User: How can a small protein grip a surface that mixes exposed aromatic rings, charged side chains and open loop backbone? That is the problem posed by this site on ResA, a bacterial thiol-disulfide oxidoreductase, and the candidate is an 87-residue minibinder.

Target: MSGCDETPKTEVLSEAGSEAAPEAAIGAQPEQVQAPPMKRGVLKVGDQAPNFQLYDLNGNAVTLSDYRGSIVFLNFWATWCGPCRIEMPAMEALYKTFERKDFEILAISTDQQGVAVTRPFRNQLGLTFPILHDSDYRVGLAYGARTLPMSFLVDRKGVIIHRIFGARDWESPEAKEIIRAALNAR

Starting binder: DDFFFEDLDLDPPSDDAEDQYDYVMDQVLKYMRKYYRRKYGSDGDDEDVDVIILREYYPYFHFPDDNDFSPESIKARAKFIIRVFNR

Modelled complex:
């Protein structure tokens, strides 16, 4: 059984950042906290958000369950995703609207090349929220984030309260009201 | 080679265009997983097979850059992905 005899290839973005070695922070590391087994079907509003540990641009571990007590906006994206790029300035504006103790954005990249492509992307757009790396797609698959961008709003107890497909104007009054409502809910 | 679009459900249950797009892409991934297992005899879990597939094909699964969510564009994208996969 040779599972690769006819693989199409999209071997494309070998952005040869000088540190092609996987930074220990990328989600390809086998030591990551494994997301729980995915239920058949899709995560729904009301489900507990699957926990994960991923690594940021500096190699620091970030674990979702450490954010209990805060509203967490999870965004699944990639540098090659045009609609993802379009929505990120508004996400940055949203990020600056609310207090860190109350509201966090975790932007989870699915880029295979990890930090080599996400760092220049962050710098170009001036983003300040954490960028995490899910280069083997396992967290994205656990969340059902197979089409990008896809966002989840997670309440202070770790429960998914919104699941949002596609790009949004995150600095609109409607988007801010979604966050304020989550902050005020019990 | 007969697992093309005849086997896909391209009539999603939601009227929201982005939900419709995601639903169709999910159907495309399910088709690719089934074909991969049949062709290569993989015995891995669905998640493991999906990881293998997405290493090559994930860049095709984004929402439309031009915000064209017409049924014709959605079907054309699904056909394109399947064609690339079957090459």
């Amino acid at each position: 059984m040779s599972g690769c005899d006819e693989t199409p290839k999209t071997e494309v973005l070998s952005e040869a950042g000088s540190e092609a070695a996987p930074e220990a922070a990328i989600g390809a590391q086998p030591e990551q906290v494994q997301a729980p087994p995915m239920k058949r079907g899709v995560l729904k509003v009301g489900d507990q958000a699957p926990n994960f540990q991923l690594y940021d641009l500096n190699g620091n571990a970030v674990t979702l369950s450490d954010y209990r007590g805060s509203i967490v906006f999870l965004n699944f994206w990639a540098t090659w995703c045009g609609p993802c790029r379009i929505e990120m300035p508004a996400m940055e504006a949203l990020y600056k609207t609310f207090e860190r103790k109350d509201f966090e954005i975790l932007a989870i990249s699915t880029d295979q090349q990890g930090v080599a492509v996400t760092r220049p992307f962050r710098n170009q757009l001036g983003l300040t929220f954490p960028i995490l790396h899910d280069s083997d797609y396992r967290v994205g698959l656990a969340y059902g984030a197979r089409t990008l961008p896809m966002s989840f709003l997670v309440d202070r107890k770790g429960v998914i309260i919104h699941r949002i497909f596609g790009a949004r104007d995150w600095e609109s009054p409607e988007a801010k009201e979604i966050i304020r409502a989550a902050l005020n809910a019990r | 080679d007969d697992f093309f679009f005849e086997d896909l459900d391209l009539d999603p249950p939601s009227d929201d265009a982005e939900d419709q797009y995601d639903y169709v892409m999910d159907q495309v991934l399910k088709y690719m997983r089934k074909y991969y297992r049949r062709k290569y005899g993989s015995d891995g879990d669905d998640e493991d097979v999906d990881v293998i597939i997405l290493r090559e094909y994930y860049p095709y699964f984004h929402f439309p850059d031009d915000n064209d969510f017409s049924p014709e564009s959605i079907k054309a994208r699904a056909k394109f992905i399947i064609r690339v996969f079957n090459r």

Reply: In general, a binder has to cover the rings, complement the charges and supply hydrogen bonds to any polar groups it buries. All structures and binding effects here are model predictions, not experimental findings.

User: What does p.Tyr21His do in the binder's second helix?

Reply: Predicted binding is stronger. Tyr21 rests against target Thr147, whereas histidine also hydrogen-bonds to it and reaches target Phe165. Binder Met25 gains contact with target Arg146 too. A compact ring with polar nitrogens seems to suit the threonine hydroxyl, and this becomes the working design.

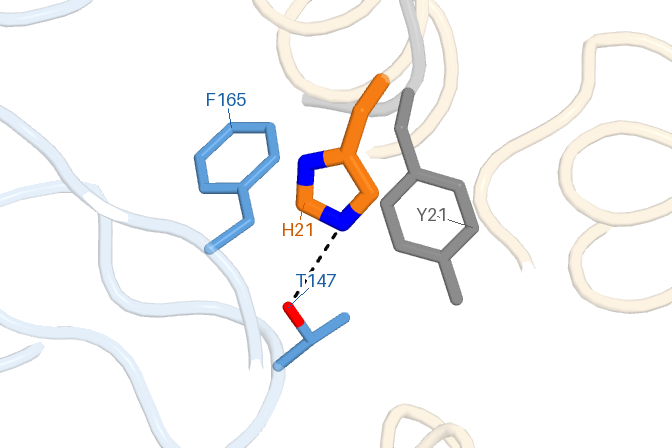
The p.Tyr21His mutation beside target Thr147 and Phe165, with the old side chain gray, the new one orange and target residues blue. The close-ups each come from a single predicted structure, whose polar contacts are dashed; the text follows the consensus of the predictions, so the two can differ.

User: And p.His62Phe with p.Phe69Tyr, in the loop after the third helix?

Reply: The pair comes out behind in the prediction and is dropped. His62 touches target Trp80, Cys81 and Pro83 and hydrogen-bonds to the Leu148 backbone, while binder Phe69 lies against target Phe165 and Gly166. Phenylalanine cannot make that hydrogen bond, which may matter, but the variant has no reliable placement and neither mutation is isolated.

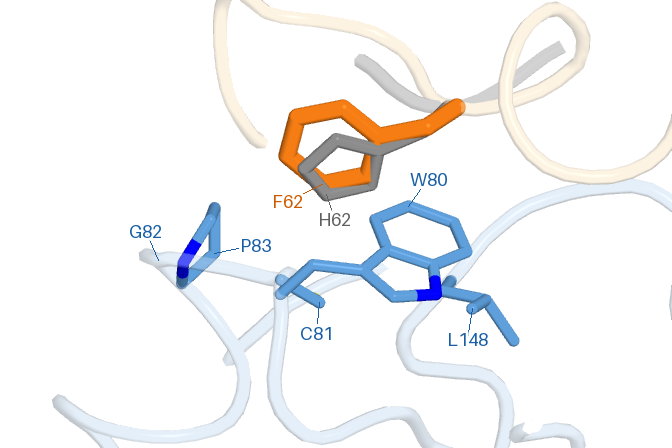
The p.His62Phe mutation near target Trp80, Cys81, Pro83 and Leu148.

User: What about p.Glu47Trp, p.Val51His and p.Arg55His in the third helix?

Reply: They are expected to reduce affinity greatly. In the working design, Glu47 forms a salt bridge with target Arg138, Val51 sits against target Asp136 and Arg138, and binder Arg55 has a backbone-mediated hydrogen bond with target Gln112. The variant's position is uncertain, so lost charge pairing and crowding by the rings are only possible explanations.

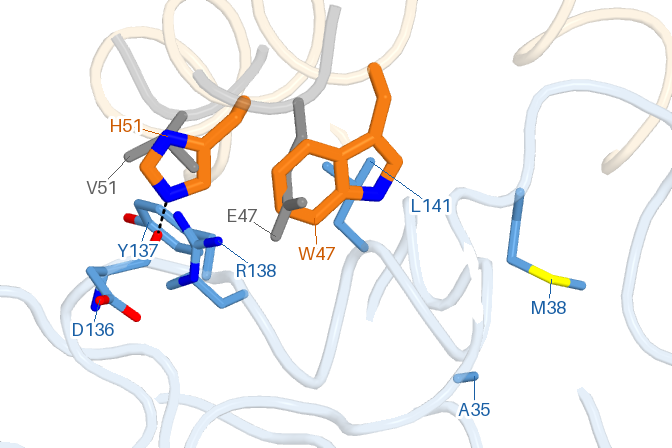
The p.Val51His and p.Glu47Trp mutations near target Asp136, Tyr137, Arg138 and Leu141.

User: How does p.Phe61Leu fare in the loop?

Reply: It is predicted to weaken binding. Phe61 leans on target Arg146, and with leucine no dependable arrangement emerges. A flat aromatic face may suit that arginine better than a branched aliphatic group does.

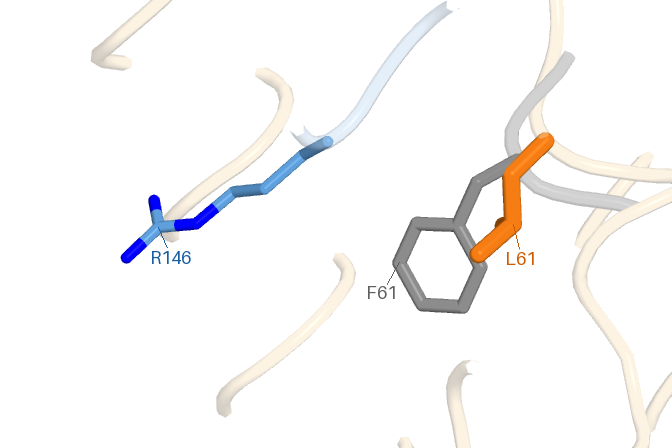
The p.Phe61Leu mutation beside target Arg146.

User: What about its neighbor, with p.His62Gln?

Reply: This variant comes out ahead in the prediction and is carried forward. Compared with histidine, glutamine keeps target Trp80 and the Leu148 backbone hydrogen bond, trades Cys81 and Pro83 for Thr147 and Leu148 contacts, and adds a bond to the Arg146 backbone. Its flexible amide plausibly fits the exposed backbone well. The binder also shifts, and its Asp66 replaces Asn67 in bonding to the backbone of target Ala167.

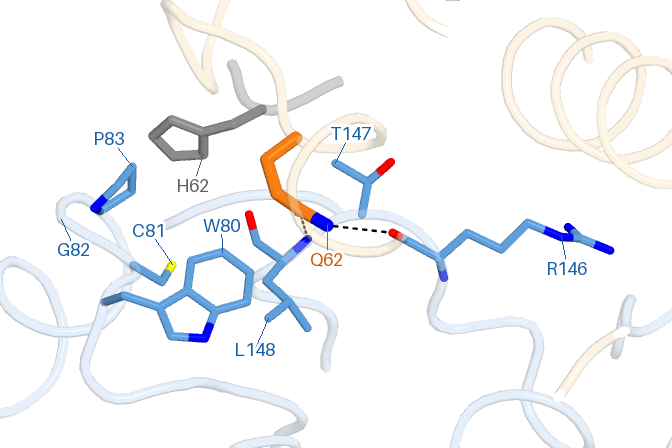
The p.His62Gln mutation among target Trp80, Arg146, Thr147 and Leu148.

User: What happens with p.Arg33Gln and p.Tyr36Trp in the second helix, plus p.Phe63Ile in the loop?

Reply: Predicted binding is weaker, so the working design stands. Gln33 only grazes target Arg40, and position 36 stays clear of the target. Where Phe63 touches target Thr147, isoleucine adds Leu148, Phe165 and Gly166, with a backbone bond to Leu148. The binder moves and gains salt bridges to target Arg146 and Arg163, but its Gln62 loses the bonds to the target backbone. That loss may outweigh the gains, though no single mutation can be blamed.

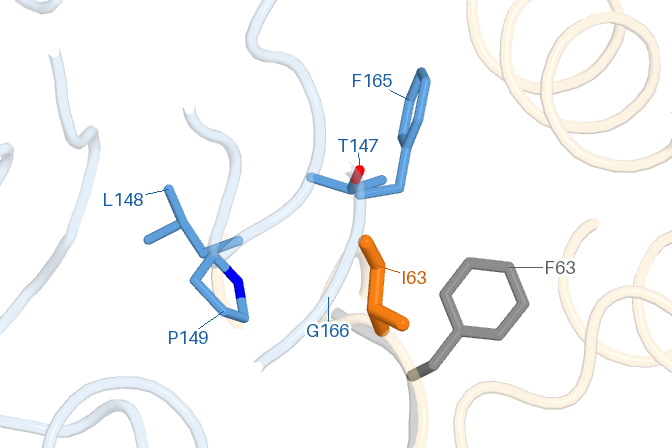
The p.Phe63Ile mutation near target Thr147, Leu148, Phe165 and Gly166.

User: And p.Met25Ile in the second helix?

Reply: Predicted binding is much weaker. Met25 merely brushes target Arg146, and the isoleucine variant cannot be placed with confidence. So faint a contact does not explain so large a drop.

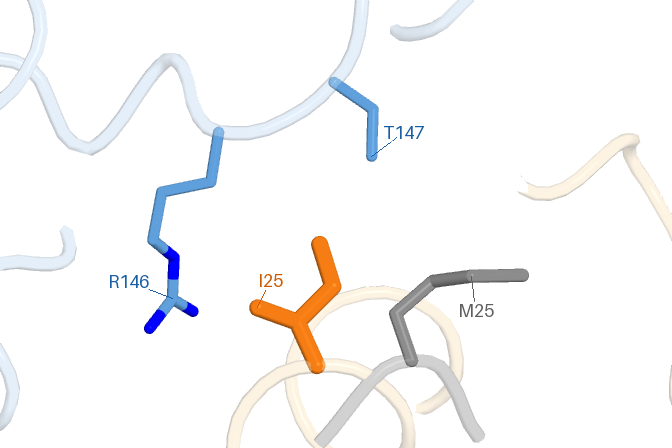
The p.Met25Ile mutation beside target Arg146 and Thr147.

User: What of p.Leu29Phe in the second helix, with p.Arg55Lys and p.Pro59Gln in the third?

Reply: Together they are expected to enhance affinity, and all three join the working design. Phe29 keeps leucine's contact with target Arg146, and Gln59 keeps proline's with target Trp80. Lys55 retains the hydrogen bond with target Gln112 and now lies along Gln112 and Tyr137.

As the binder repositions, its Phe63 and Asn67 bond to the backbones of target Leu148 and Ala167, respectively. Binder Tyr58 lets go of target Arg146, and binder Gln62 of Arg146 and Thr147. An aromatic ring against arginine and better backbone pairing could both help, but the credit belongs to the set.

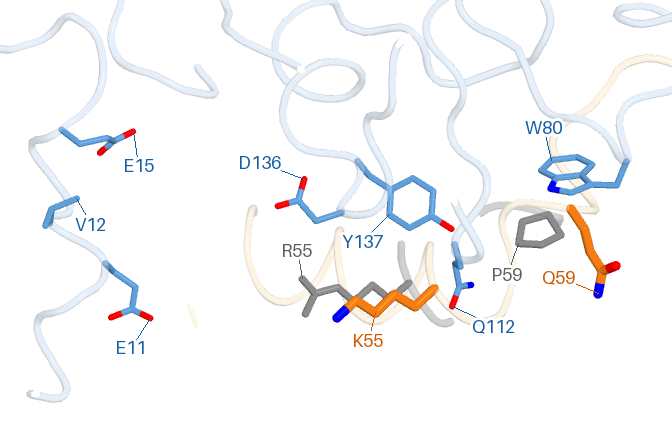
The p.Arg55Lys and p.Pro59Gln mutations near target Trp80, Gln112 and Tyr137.

User: Does p.Lys30Gln, in the second helix, change anything?

Reply: Predicted binding is about the same, and Lys30 stays. Neither side chain makes lasting contact with the target, which probably explains why the charge matters little.

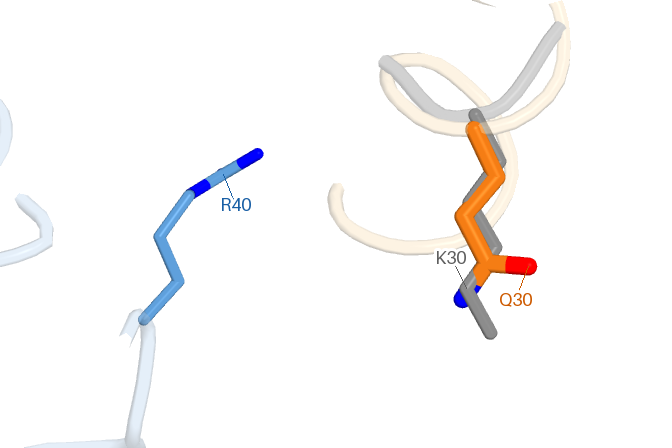
The p.Lys30Gln mutation with target Arg40.

User: And p.Pro64Arg in the loop?

Reply: The prediction is essentially level, so proline remains. Both residues just skim target Pro83. Binder Phe63 picks up contacts with target Leu148 and Phe165, without evident benefit.

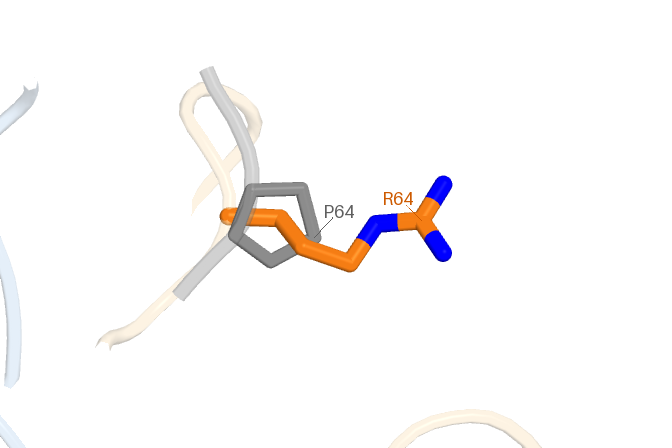
The p.Pro64Arg mutation, with no target residue close enough to draw.

User: How about p.Asp46Pro and p.Tyr58Phe in the third helix, with p.Phe61Ser in the loop?

Reply: This variant comes out far behind in the prediction. Position 46 is off the interface either way. Phe58 keeps tyrosine's contacts with target Trp80, Tyr137 and Leu148 and gains Arg146, but loses Thr110 and, lacking the hydroxyl, the hydrogen bond to the Ala145 backbone. Ser61 disengages, and neither it nor binder Phe63 still pairs with the backbone of target Leu148. Those lost bonds are a plausible cause, although proline could also disturb the helix.

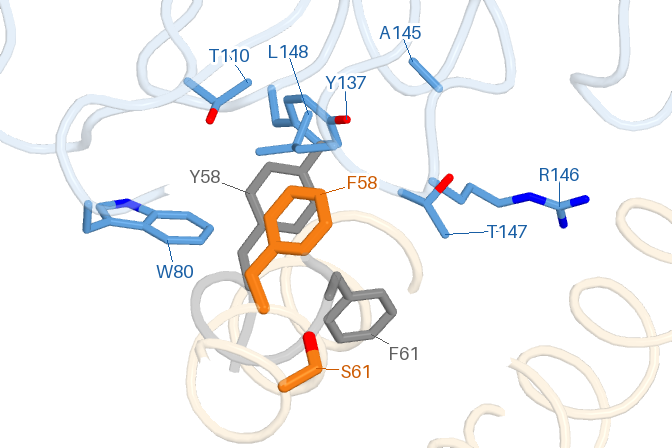
The p.Tyr58Phe and p.Phe61Ser mutations near target Trp80, Tyr137, Ala145 and Leu148.

User: What if p.Met25Ile now comes with p.Phe69Met in the loop?

Reply: The pair is predicted to strengthen binding, and both are kept. Ile25 touches target Arg146 and Thr147, as methionine does by this stage. Met69 holds on to target Phe165 but gives up Gly166. Binder Glu47, Tyr58 and Phe61 gain contacts with target Arg138, Arg146 and Thr147, respectively, while binder Asp22 loses a salt bridge to target Lys44.

Isoleucine's effect therefore seems to depend on its surroundings. The working design has changed since it was tried alone, so the difference cannot simply be assigned to Met69.

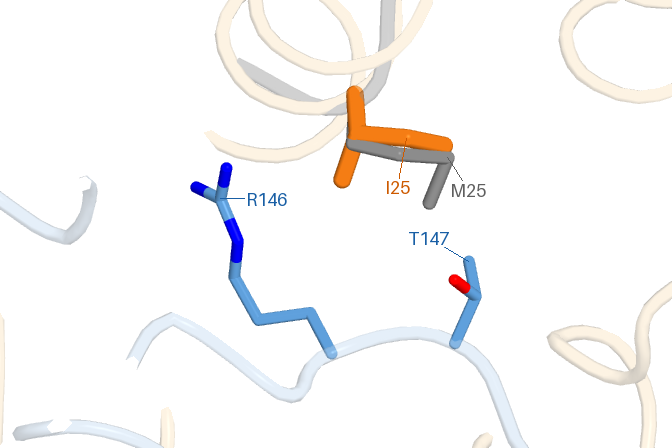
The p.Met25Ile mutation against target Arg146 and Thr147.

User: What does p.Val51Met do in the third helix?

Reply: It is expected to reduce affinity sharply. Methionine keeps valine's contact with target Arg138 and reaches Leu141. However, binder Glu47 loses its packing against that arginine, binder Asp48 its salt bridge to it, and binder Glu18 its contact with target Phe165. The longer side chain may displace its neighbors, consistent with the earlier variant containing His51.

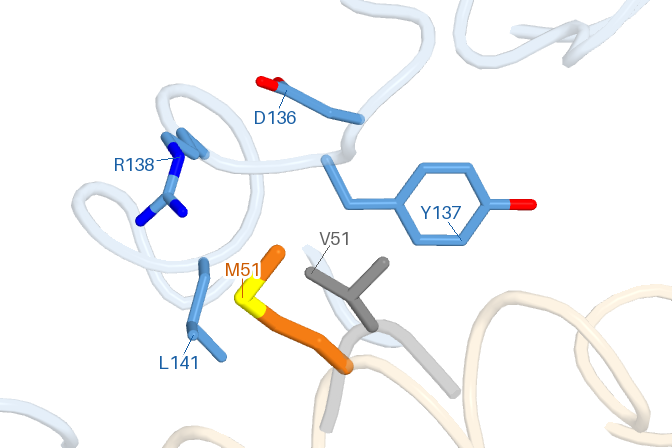
The p.Val51Met mutation near target Arg138 and Leu141.

User: And p.Asn67Pro in the loop?

Reply: The prediction puts it far behind. Asn67 touches target Gly166 and hydrogen-bonds to the Ala167 backbone, while proline does neither. Binder Phe61 gains a hydrogen bond with target Thr147, but binder His21 loses its hold on that threonine, and binder Glu18 leaves target Phe165. Proline donates no hydrogen bonds and restricts the backbone, so it may reshape the loop and unsettle the wider interface.

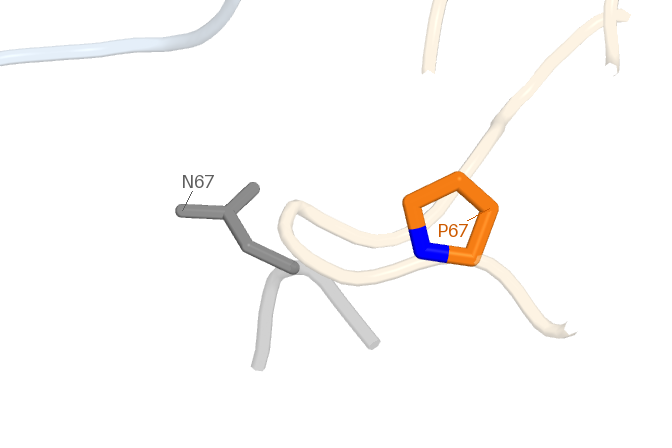
The p.Asn67Pro mutation, with the old binder laid onto the new pose and no target residue close enough to draw.

User: What about p.Pro64Ala in the same loop?

Reply: Predicted binding hardly changes, and the mutation is not adopted. Pro64 has no persistent contact here, whereas alanine touches target Pro83 and pairs with the Ala167 backbone. Binder Gln62 also reaches Pro83, but binder Asn67 loses its own bond to Ala167, so the exchange may roughly cancel.

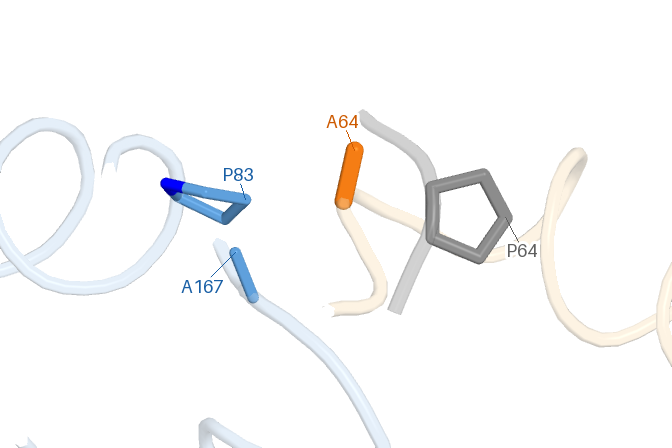
The p.Pro64Ala mutation near target Pro83 and Ala167.

User: And p.Lys55Tyr in the third helix?

Reply: Predicted binding is far weaker. Lys55 hydrogen-bonds with target Gln112 and rests on Tyr137, while the tyrosine variant finds no trustworthy fit. A rigid ring may sit poorly where slender lysine and arginine are accommodated.

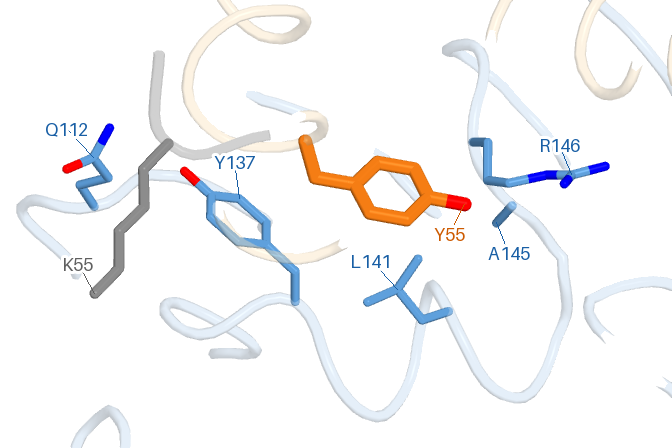
The p.Lys55Tyr variant laid onto the earlier pose, near target Gln112, Tyr137 and Leu141.

User: Which design is best overall?

Reply: It is the one carrying p.Tyr21His, p.Met25Ile, p.Leu29Phe, p.Arg55Lys, p.Pro59Gln, p.His62Gln and p.Phe69Met. It comes out far ahead of the start in the prediction, with a confidently modelled interface.

Final binder: DDFFFEDLDLDPPSDDAEDQHDYVIDQVFKYMRKYYRRKYGSDGDDEDVDVIILKEYYQYFQFPDDNDMSPESIKARAKFIIRVFNR

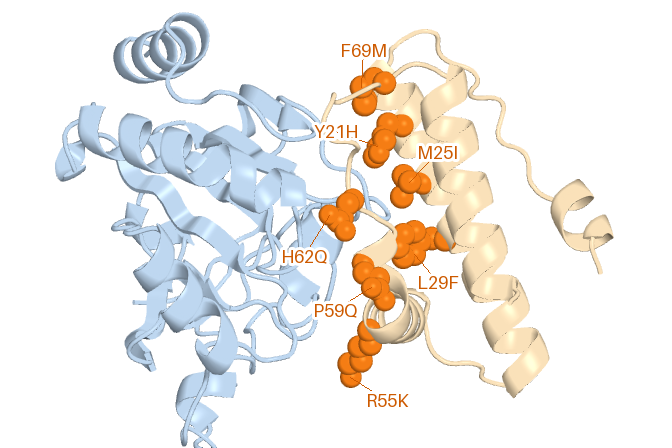
The final complex, with the target pale blue, the binder pale orange and side chains that differ from the start as orange spheres.

User: So what does this target want from a binder?

Reply: The predictions favor acidic side chains facing its basic ones: binder Asp19, Asp22 and Asp26 meet target Lys44, Arg163 and Arg146, respectively, and binder Glu47 and Asp48 meet target Arg138. Binder Ile25 and Phe29 add nonpolar cover for Arg146, although both are adopted only in combinations.

They also favor hydrogen-bonding side chains beside the target's loops. Binder His21 engages target Thr147, and binder Tyr58 bonds to the backbone of target Ala145 while nestling between Trp80 and Tyr137. Amides at binder positions 62 and 67 reach the backbones of target Gly82 and Ala167 in the final model. Binder Phe61 and Phe63 pair through their backbones with target Leu148 and lay their rings against Thr147.

Position 51 appears to need a small side chain and position 55 a slender, flexible one, while binder positions 30 and 64 tolerate the changes tried. The predictions disfavor bulk at 51, a ring at 55, proline at 67 and loss of the aromatic ring at 61. Removing the hydrogen-bonding groups at 58 or 62 also looks risky, though that evidence comes only from combined mutations.